Designing a minibinder against HypA

The starting design is an 80-residue minibinder that rests two helices against a largely helical patch of the hydrogenase maturation factor HypA from Actinoplanes xinjiangensis.

Target sequence: MHELAIAENIVDTVCTRAAGRPVRRVILRIGALTAVLPDHMRFCFELAATGTAAHGAALDLDLRPAVVFCRTCRIEQRLPDRIPLCPCGSADVTVTTGRELDIIAMETA

Starting binder sequence: GASFEAEVTLRNGRITVRIRVRGRPSPEVERRLRLLREFIRSIIEEAPGEEELEEAFDEIVPLIRVFARKNFGRYRIRVQ

A model of the two together, with the target as the first chain:
């Protein structure tokens, strides 16, 4: 996965939505299961935004933990790693959070 | 102005990145250069095998090209 390509798509999206106005802030939700590293994403966003309407925009990251519901244990469990298994050993889980990669808000001038 | 030169090679199971900046870039560009070097190092360190190195190479080359274009009026990038 290329954080640069993701950042370029985000910048294109927010610039299109801004319709010619400068973009001041973008709030990006990133789930722990995406393998997207926050520091890499910040760098790539700043780079992709340079010379666009989003140049210098603040990037706020809303980091979401990996949480599953185990149908065997019937409990909700926060995972310390990226493996969607319950500590009980069951793979019968539903991912509740952790797969997000969404622009959830933006501000224009 | 400052100028940016980079050579990126993938040979014998190894990625080599050489970056040379001539002149005096702004403090902001200097900060971005430090982050770029750290990012490249991270990408390479996370590539334990030959297939992952090819993927790392394909990620590093566009990153350096976009970085040079966005931060320097003069740049030269050699890719092997």
């Amino acid at each position: 996965m290329h954080e640069l390509a993701i950042a370029e798509n985000i910048v294109d999206t927010v610039c299109t939505r801004a319709a010619g106005r400068p973009v001041r802030r973008v709030i990006l939700r990133i789930g722990a299961l995406t393998a997207v590293l926050p520091d890499h994403m910040r760098f790539c966003f700043e780079l992709a935004a340079t010379g666009t309407a989003a140049h210098g925009a603040a990037l706020d990251l809303d980091l979401r933990p990996a949480v599953v519901f185990c149908r065997t244990c019937r409990i909700e469990q926060r995972l310390p790693d990226r493996i969607p298994l319950c500590p009980c050993g069951s793979a019968d889980v539903t991912v509740t959070t952790g797969r997000e990669l969404d622009i959830i808000a933006m501000e224009t001038a | 102005g400052a100028s940016f030169e980079a050579e990126v090679t993938l040979r014998n199971g190894r990625i080599t990145v050489r970056i040379r900046v001539r002149g005096r870039p702004s403090p902001e560009v200097e900060r971005r250069l430090r982050l770029l070097r750290e990012f490249i190092r991270s990408i390479i360190e996370e590539a334990p095998g030959e297939e992952e190195l090819e993927e790392a190479f394909d990620e590093i080359v566009p990153l350096i090209r976009v970085f040079a274009r966005k931060n320097f009026g003069r740049y030269r990038i050699r890719v092997q």

On the binder's first helix, Leu35, Leu36 and Phe39 gather around target Phe43, while Arg31 and Arg32 form salt bridges with target Glu46. On its second helix, Val66, Phe67 and Lys70 cover target Leu47, and Lys70 also hydrogen-bonds to the backbone of target Ala48 and Thr50. All structures and binding outcomes here are computational estimates, and none has been measured.

Round one mutates the binder's leucine 35 to lysine, glutamate 55 to arginine and phenylalanine 67 to histidine. The score is about the same, so the starting design stays. Lys35 trades nonpolar contact with target Phe43 for a salt bridge to target Glu46, but binder Arg32 loses its own bridge there. His67 only grazes target Leu47, and position 55 stays off the interface.

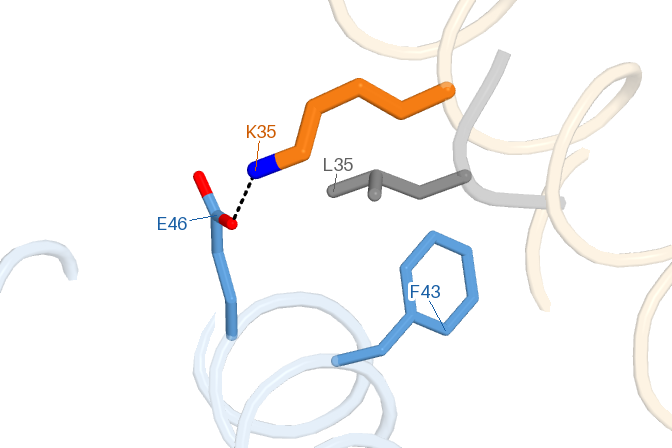
Leucine 35 to lysine near target Phe43 and Glu46, with the old side chain gray, the new one orange and target residues blue. These views use one predicted model apiece and draw its polar contacts as dashes; the discussion ignores those that don't recur across predictions.

Round two changes arginine 32 to lysine, glutamate 59 to lysine and phenylalanine 67 to serine. The modelled interaction gets weaker. Lys32 gives up the salt bridge for a hydrogen bond to target Thr50, and little Ser67 loses most of the ring's contact with target Phe43 and Leu47. These losses may outweigh removing the repulsion between binder Glu59 and target Glu3.

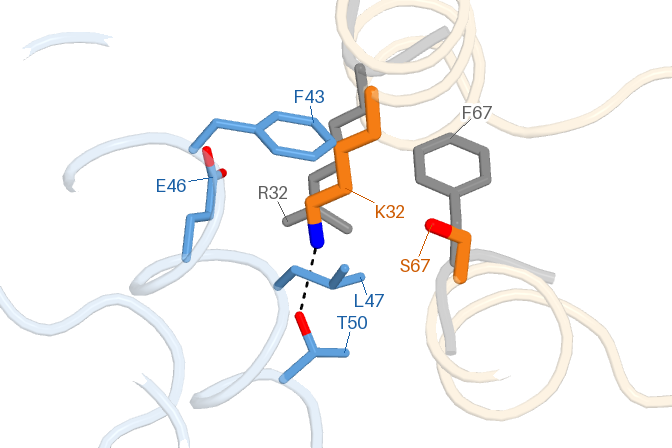
Arginine 32 to lysine and phenylalanine 67 to serine, with target Phe43, Glu46, Leu47 and Thr50.

Round three takes arginine 32 to valine, leucine 36 to isoleucine and phenylalanine 67 to tyrosine. The predicted loss is large. The model cannot place this binder reliably, so there are no new contacts to read. Valine and isoleucine branch close to the backbone and may sit poorly in the first helix.

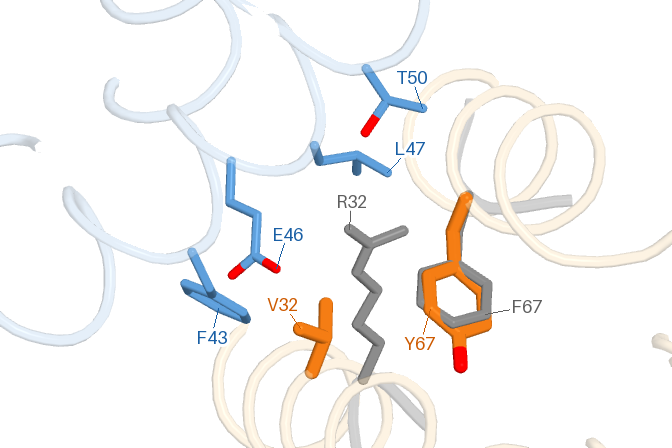
Arginine 32 to valine and phenylalanine 67 to tyrosine, with target Phe43, Glu46, Leu47 and Thr50.

In round four, glutamate 59 to aspartate comes with valine 66 to proline. By the model, this variant is far less likely to bind, and its position on the target is uncertain. Val66 normally lies against target Leu4 and Leu47. Proline lacks the backbone hydrogen that a helix needs, so it probably distorts this stretch.

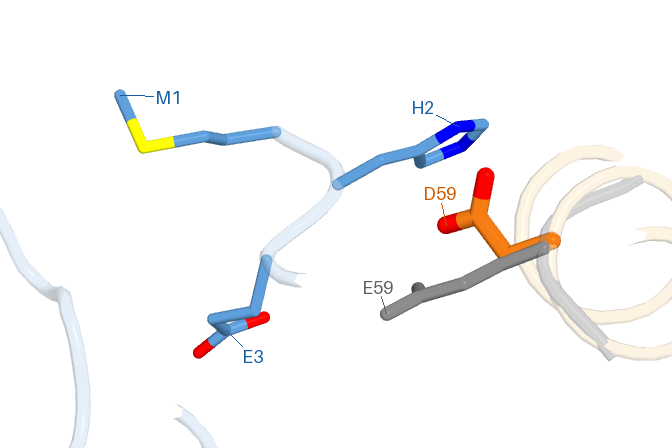
Glutamate 59 to aspartate, overlaid on the earlier design's pose, near target Met1, His2 and Glu3.

Round five pairs leucine 36 to phenylalanine with phenylalanine 39 to asparagine. The result is inferior by the score. Phe36 still meets target Phe43. Asn39 gains a hydrogen bond to target His40 but no longer reaches target Cys44, suggesting that a small polar group is a poor substitute for nonpolar coverage here.

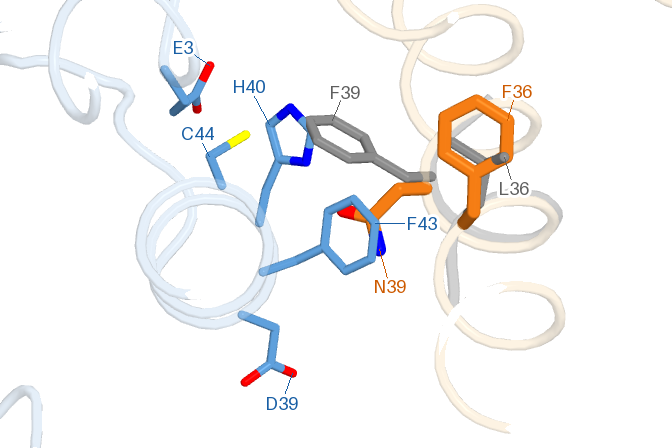
Phenylalanine 39 to asparagine and leucine 36 to phenylalanine, with target His40, Phe43 and Cys44.

Round six brings arginine 31 to leucine, glutamate 59 to aspartate and proline 62 to glutamate. Predicted binding hardly moves, and the starting design remains the best design so far. Leu31 forfeits the salt bridge to target Glu46. Perhaps in compensation, Asp59 touches target Met1, while Glu62 hydrogen-bonds to that residue's backbone and rests on target Leu4.

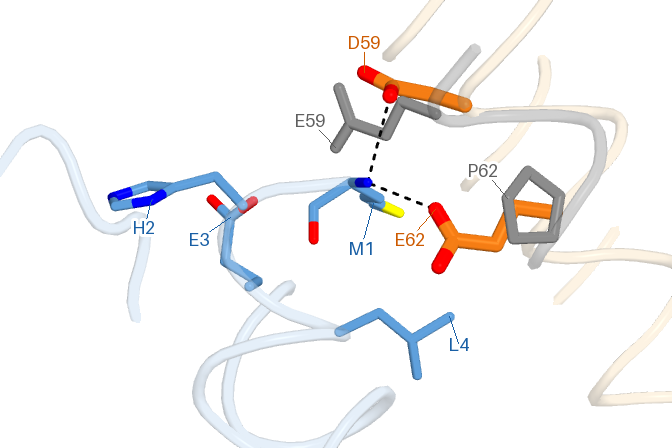
Glutamate 59 to aspartate and proline 62 to glutamate, with target Met1, His2, Glu3 and Leu4.

Round seven combines phenylalanine 39 to methionine, leucine 53 to isoleucine and proline 62 to glutamate. This is a predicted gain, and all three mutations are carried forward. Met39 touches target His40, Phe43 and Cys44 as the ring did, Ile53 is off the interface, and Glu62 sits near the like charge of target Glu8. The contacts alone do not explain the gain. Flexible methionine may fit more comfortably, or replacing proline may steady the second helix.

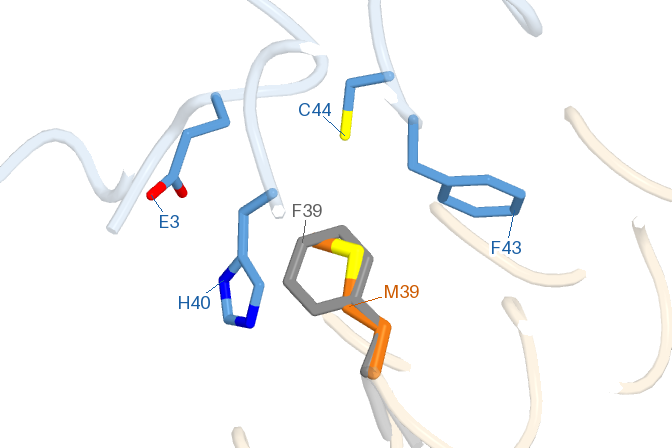
Phenylalanine 39 to methionine, with target His40, Phe43 and Cys44.

Round eight applies arginine 32 to proline and leucine 36 to phenylalanine to this new design. The modelled interaction gets much weaker. Phe36 makes fuller contact with target Phe43, but Pro32 loses arginine's links to target Glu46 and Thr50 and probably disturbs the helix too.

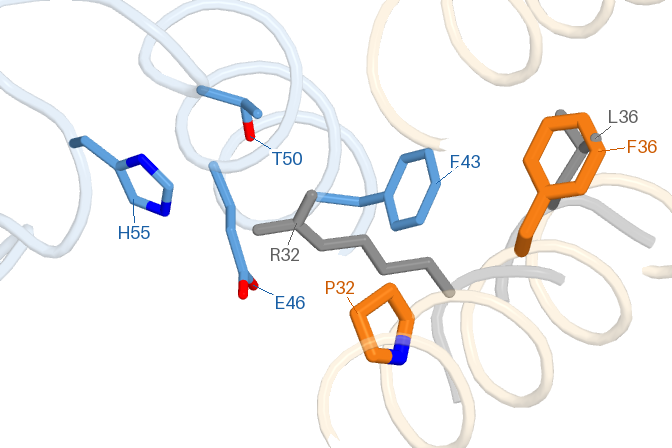
Arginine 32 to proline and leucine 36 to phenylalanine, with target Phe43, Glu46 and Thr50.

Round nine changes arginine 32 to methionine and leucine 35 to glycine. The variant is superior by the score and becomes the best design so far. Met32 replaces the salt bridge with packing against target Glu46 and Leu47, and binder Glu28 gains a hydrogen bond to target His55. Gly35 and binder Phe67 both give up packing on target Phe43. Extra cover for target Leu47, or room for the helix to settle, could explain the gain, but neither mutation is tested alone.

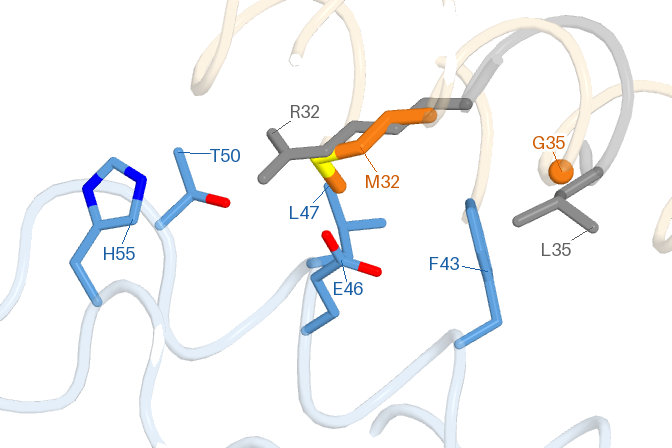
Arginine 32 to methionine and leucine 35 to glycine, with target Phe43, Glu46 and Leu47.

Round ten, built on that design, makes leucine 36 to alanine, glutamate 38 to arginine and asparagine 71 to leucine. The score stays roughly level, and nothing is kept. Ala36 still reaches target Phe43, now joined by binder Met32 and Phe67, so neighbors may make up for its smaller size. Arg38 has no lasting target contact, and Leu71 remains at the fringe.

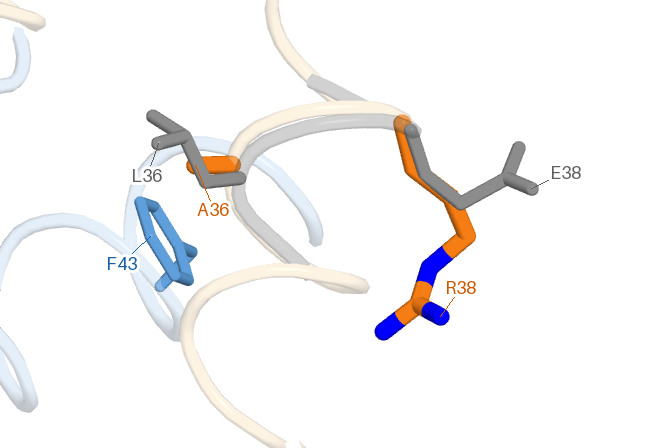
Leucine 36 to alanine and glutamate 38 to arginine, with target Phe43.

Round eleven introduces arginine 31 to histidine, methionine 39 to valine and phenylalanine 67 to leucine. The model finds it about as likely to bind, so the best design so far stands. His31 holds target Glu46 through a hydrogen bond in place of the salt bridge. Val39 loses target Cys44 but keeps His40 and Phe43, and Leu67 still covers target Leu47. Smaller nonpolar side chains seem adequate at both positions.

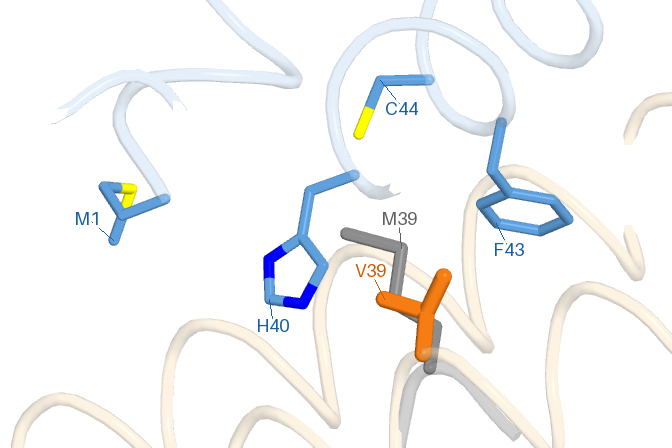
Methionine 39 to valine, with target His40, Phe43 and Cys44.

Round twelve mutates alanine 2 to proline and glutamate 7 to valine. There is no real predicted change, and neither is kept. These positions, in a loop and a strand of the binder, make no stable target contact before or after.

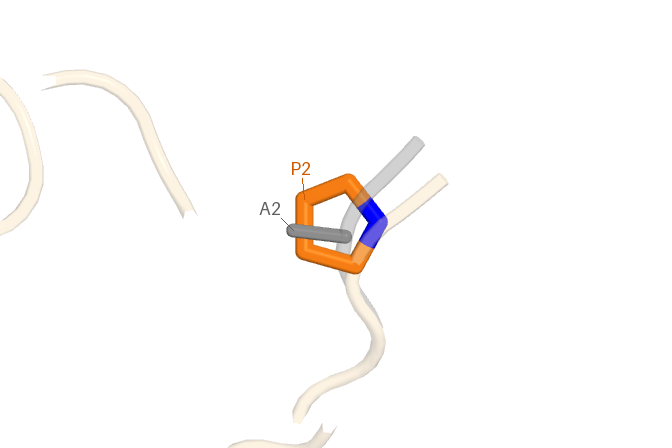
Alanine 2 to proline, with no target residue near enough to draw.

Round thirteen combines methionine 39 to asparagine, phenylalanine 67 to tyrosine and asparagine 71 to histidine. The outcome is a predicted loss. Tyr67 keeps target Leu47 and His71 reaches target Thr50, but Asn39 loses target Cys44. Valine lost that contact without evident cost, so asparagine's polarity is a likelier problem than its reach. Tyrosine's hydroxyl may also contribute.

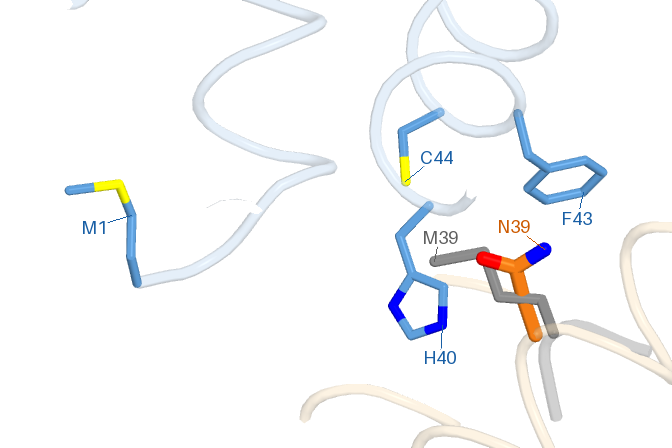
Methionine 39 to asparagine, with target His40, Phe43 and Cys44.

Round fourteen takes glutamate 28 to arginine, valine 66 to tryptophan and lysine 70 to tyrosine. The variant is far inferior by the score. Arg28 gains a salt bridge to target Glu46 and new hydrogen bonds. However, bulky Trp66 leaves target Leu47, lying against target Leu4 and Glu8, and Tyr70 loses lysine's hydrogen bonds to the target backbone. The damage probably comes from this second helix.

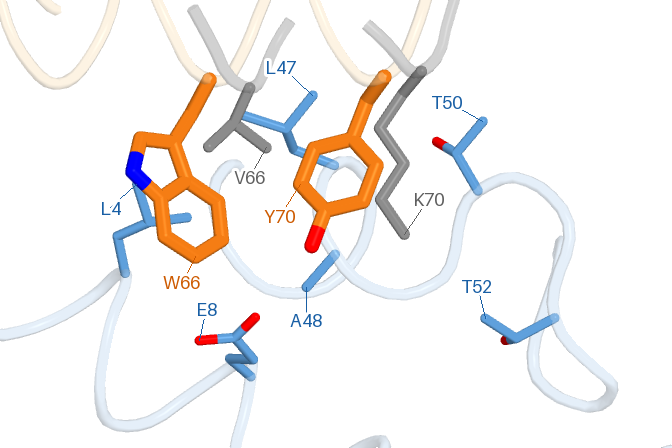
Lysine 70 to tyrosine and valine 66 to tryptophan, with target Leu4, Glu8, Leu47, Ala48 and Thr50.

Round fifteen pairs glutamate 28 to histidine with methionine 39 to tryptophan. Predicted binding falls sharply. His28 loses the hydrogen bond to target His55. Trp39 keeps methionine's partners and adds target Met1, yet binder Leu36 leaves target Phe43 and binder Ser42 loses its hydrogen bond to target His40. The large ring may wedge the helix away.

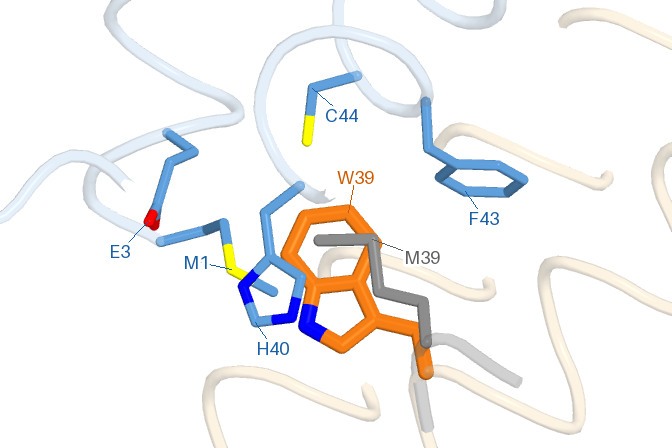
Methionine 39 to tryptophan, with target Met1, His40, Phe43 and Cys44.

In round sixteen, leucine 36 to isoleucine accompanies lysine 70 to glutamate. The modelled interaction becomes far weaker. Ile36 still meets target Phe43, while Glu70 retains only target Thr50 and loses the backbone hydrogen bonds. Lysine's amine can donate to backbone carbonyls at the end of a target helix, which a carboxylate cannot do. That is a plausible cause, although isoleucine may share the blame.

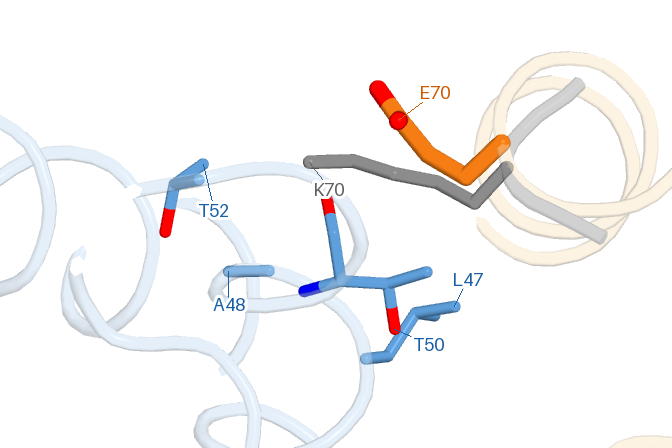
Lysine 70 to glutamate, with target Leu47, Ala48 and Thr50.

Round seventeen changes methionine 39 to tyrosine, glutamate 62 to glutamine and lysine 70 to alanine. By the model, binding is much less likely. Tyr39 keeps the same target partners, and Gln62 only brushes target Leu4, as glutamate did. Ala70 loses target Leu47, Ala48 and the backbone hydrogen bonds, again pointing to the lysine.

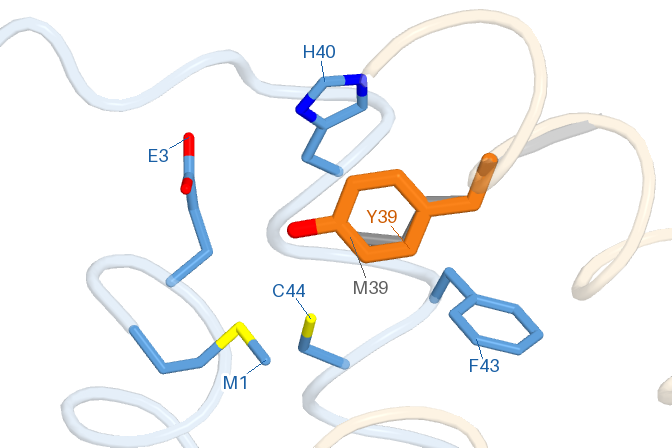
Methionine 39 to tyrosine, with target His40, Phe43 and Cys44.

The best design overall comes from round nine, carrying Met32, Gly35, Met39, Ile53 and Glu62. It is far superior to the start by the score, and its interface is predicted with confidence.

Final binder sequence: GASFEAEVTLRNGRITVRIRVRGRPSPEVERMLRGLREMIRSIIEEAPGEEEIEEAFDEIVELIRVFARKNFGRYRIRVQ

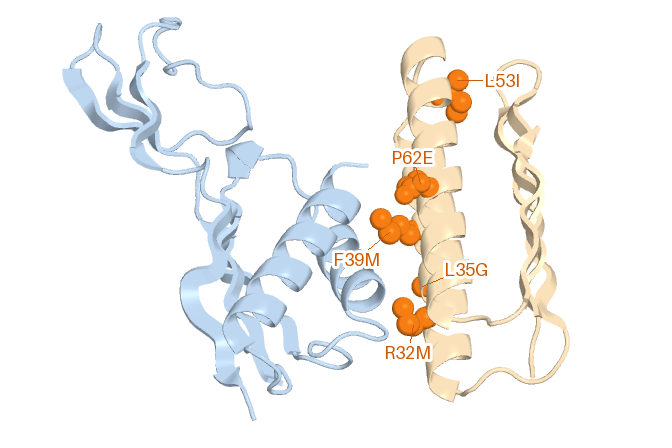
The final complex, with the target pale blue, the binder pale orange and side chains that differ from the start as orange spheres.

Against HypA, the predictions favor nonpolar cover for target Phe43 and Leu47, edged by polar contacts. They favor methionine at binder positions 32 and 39, with valine tolerated at 39, alongside glycine at 35, leucine or alanine at 36, valine at 66 and phenylalanine or leucine at 67. At the edge, binder Glu28, Arg31 and Ser42 engage target His55, Glu46 and His40 respectively, although the Arg31 salt bridge appears replaceable. Lysine at 70 looks especially valuable, since every variant lacking it suffers a large predicted loss.

The predictions disfavor new prolines in the contact helices, asparagine or oversized rings at 39, isoleucine or phenylalanine at 36, tryptophan at 66, and serine or tyrosine at 67. Because the mutations always come in groups, each preference remains an inference.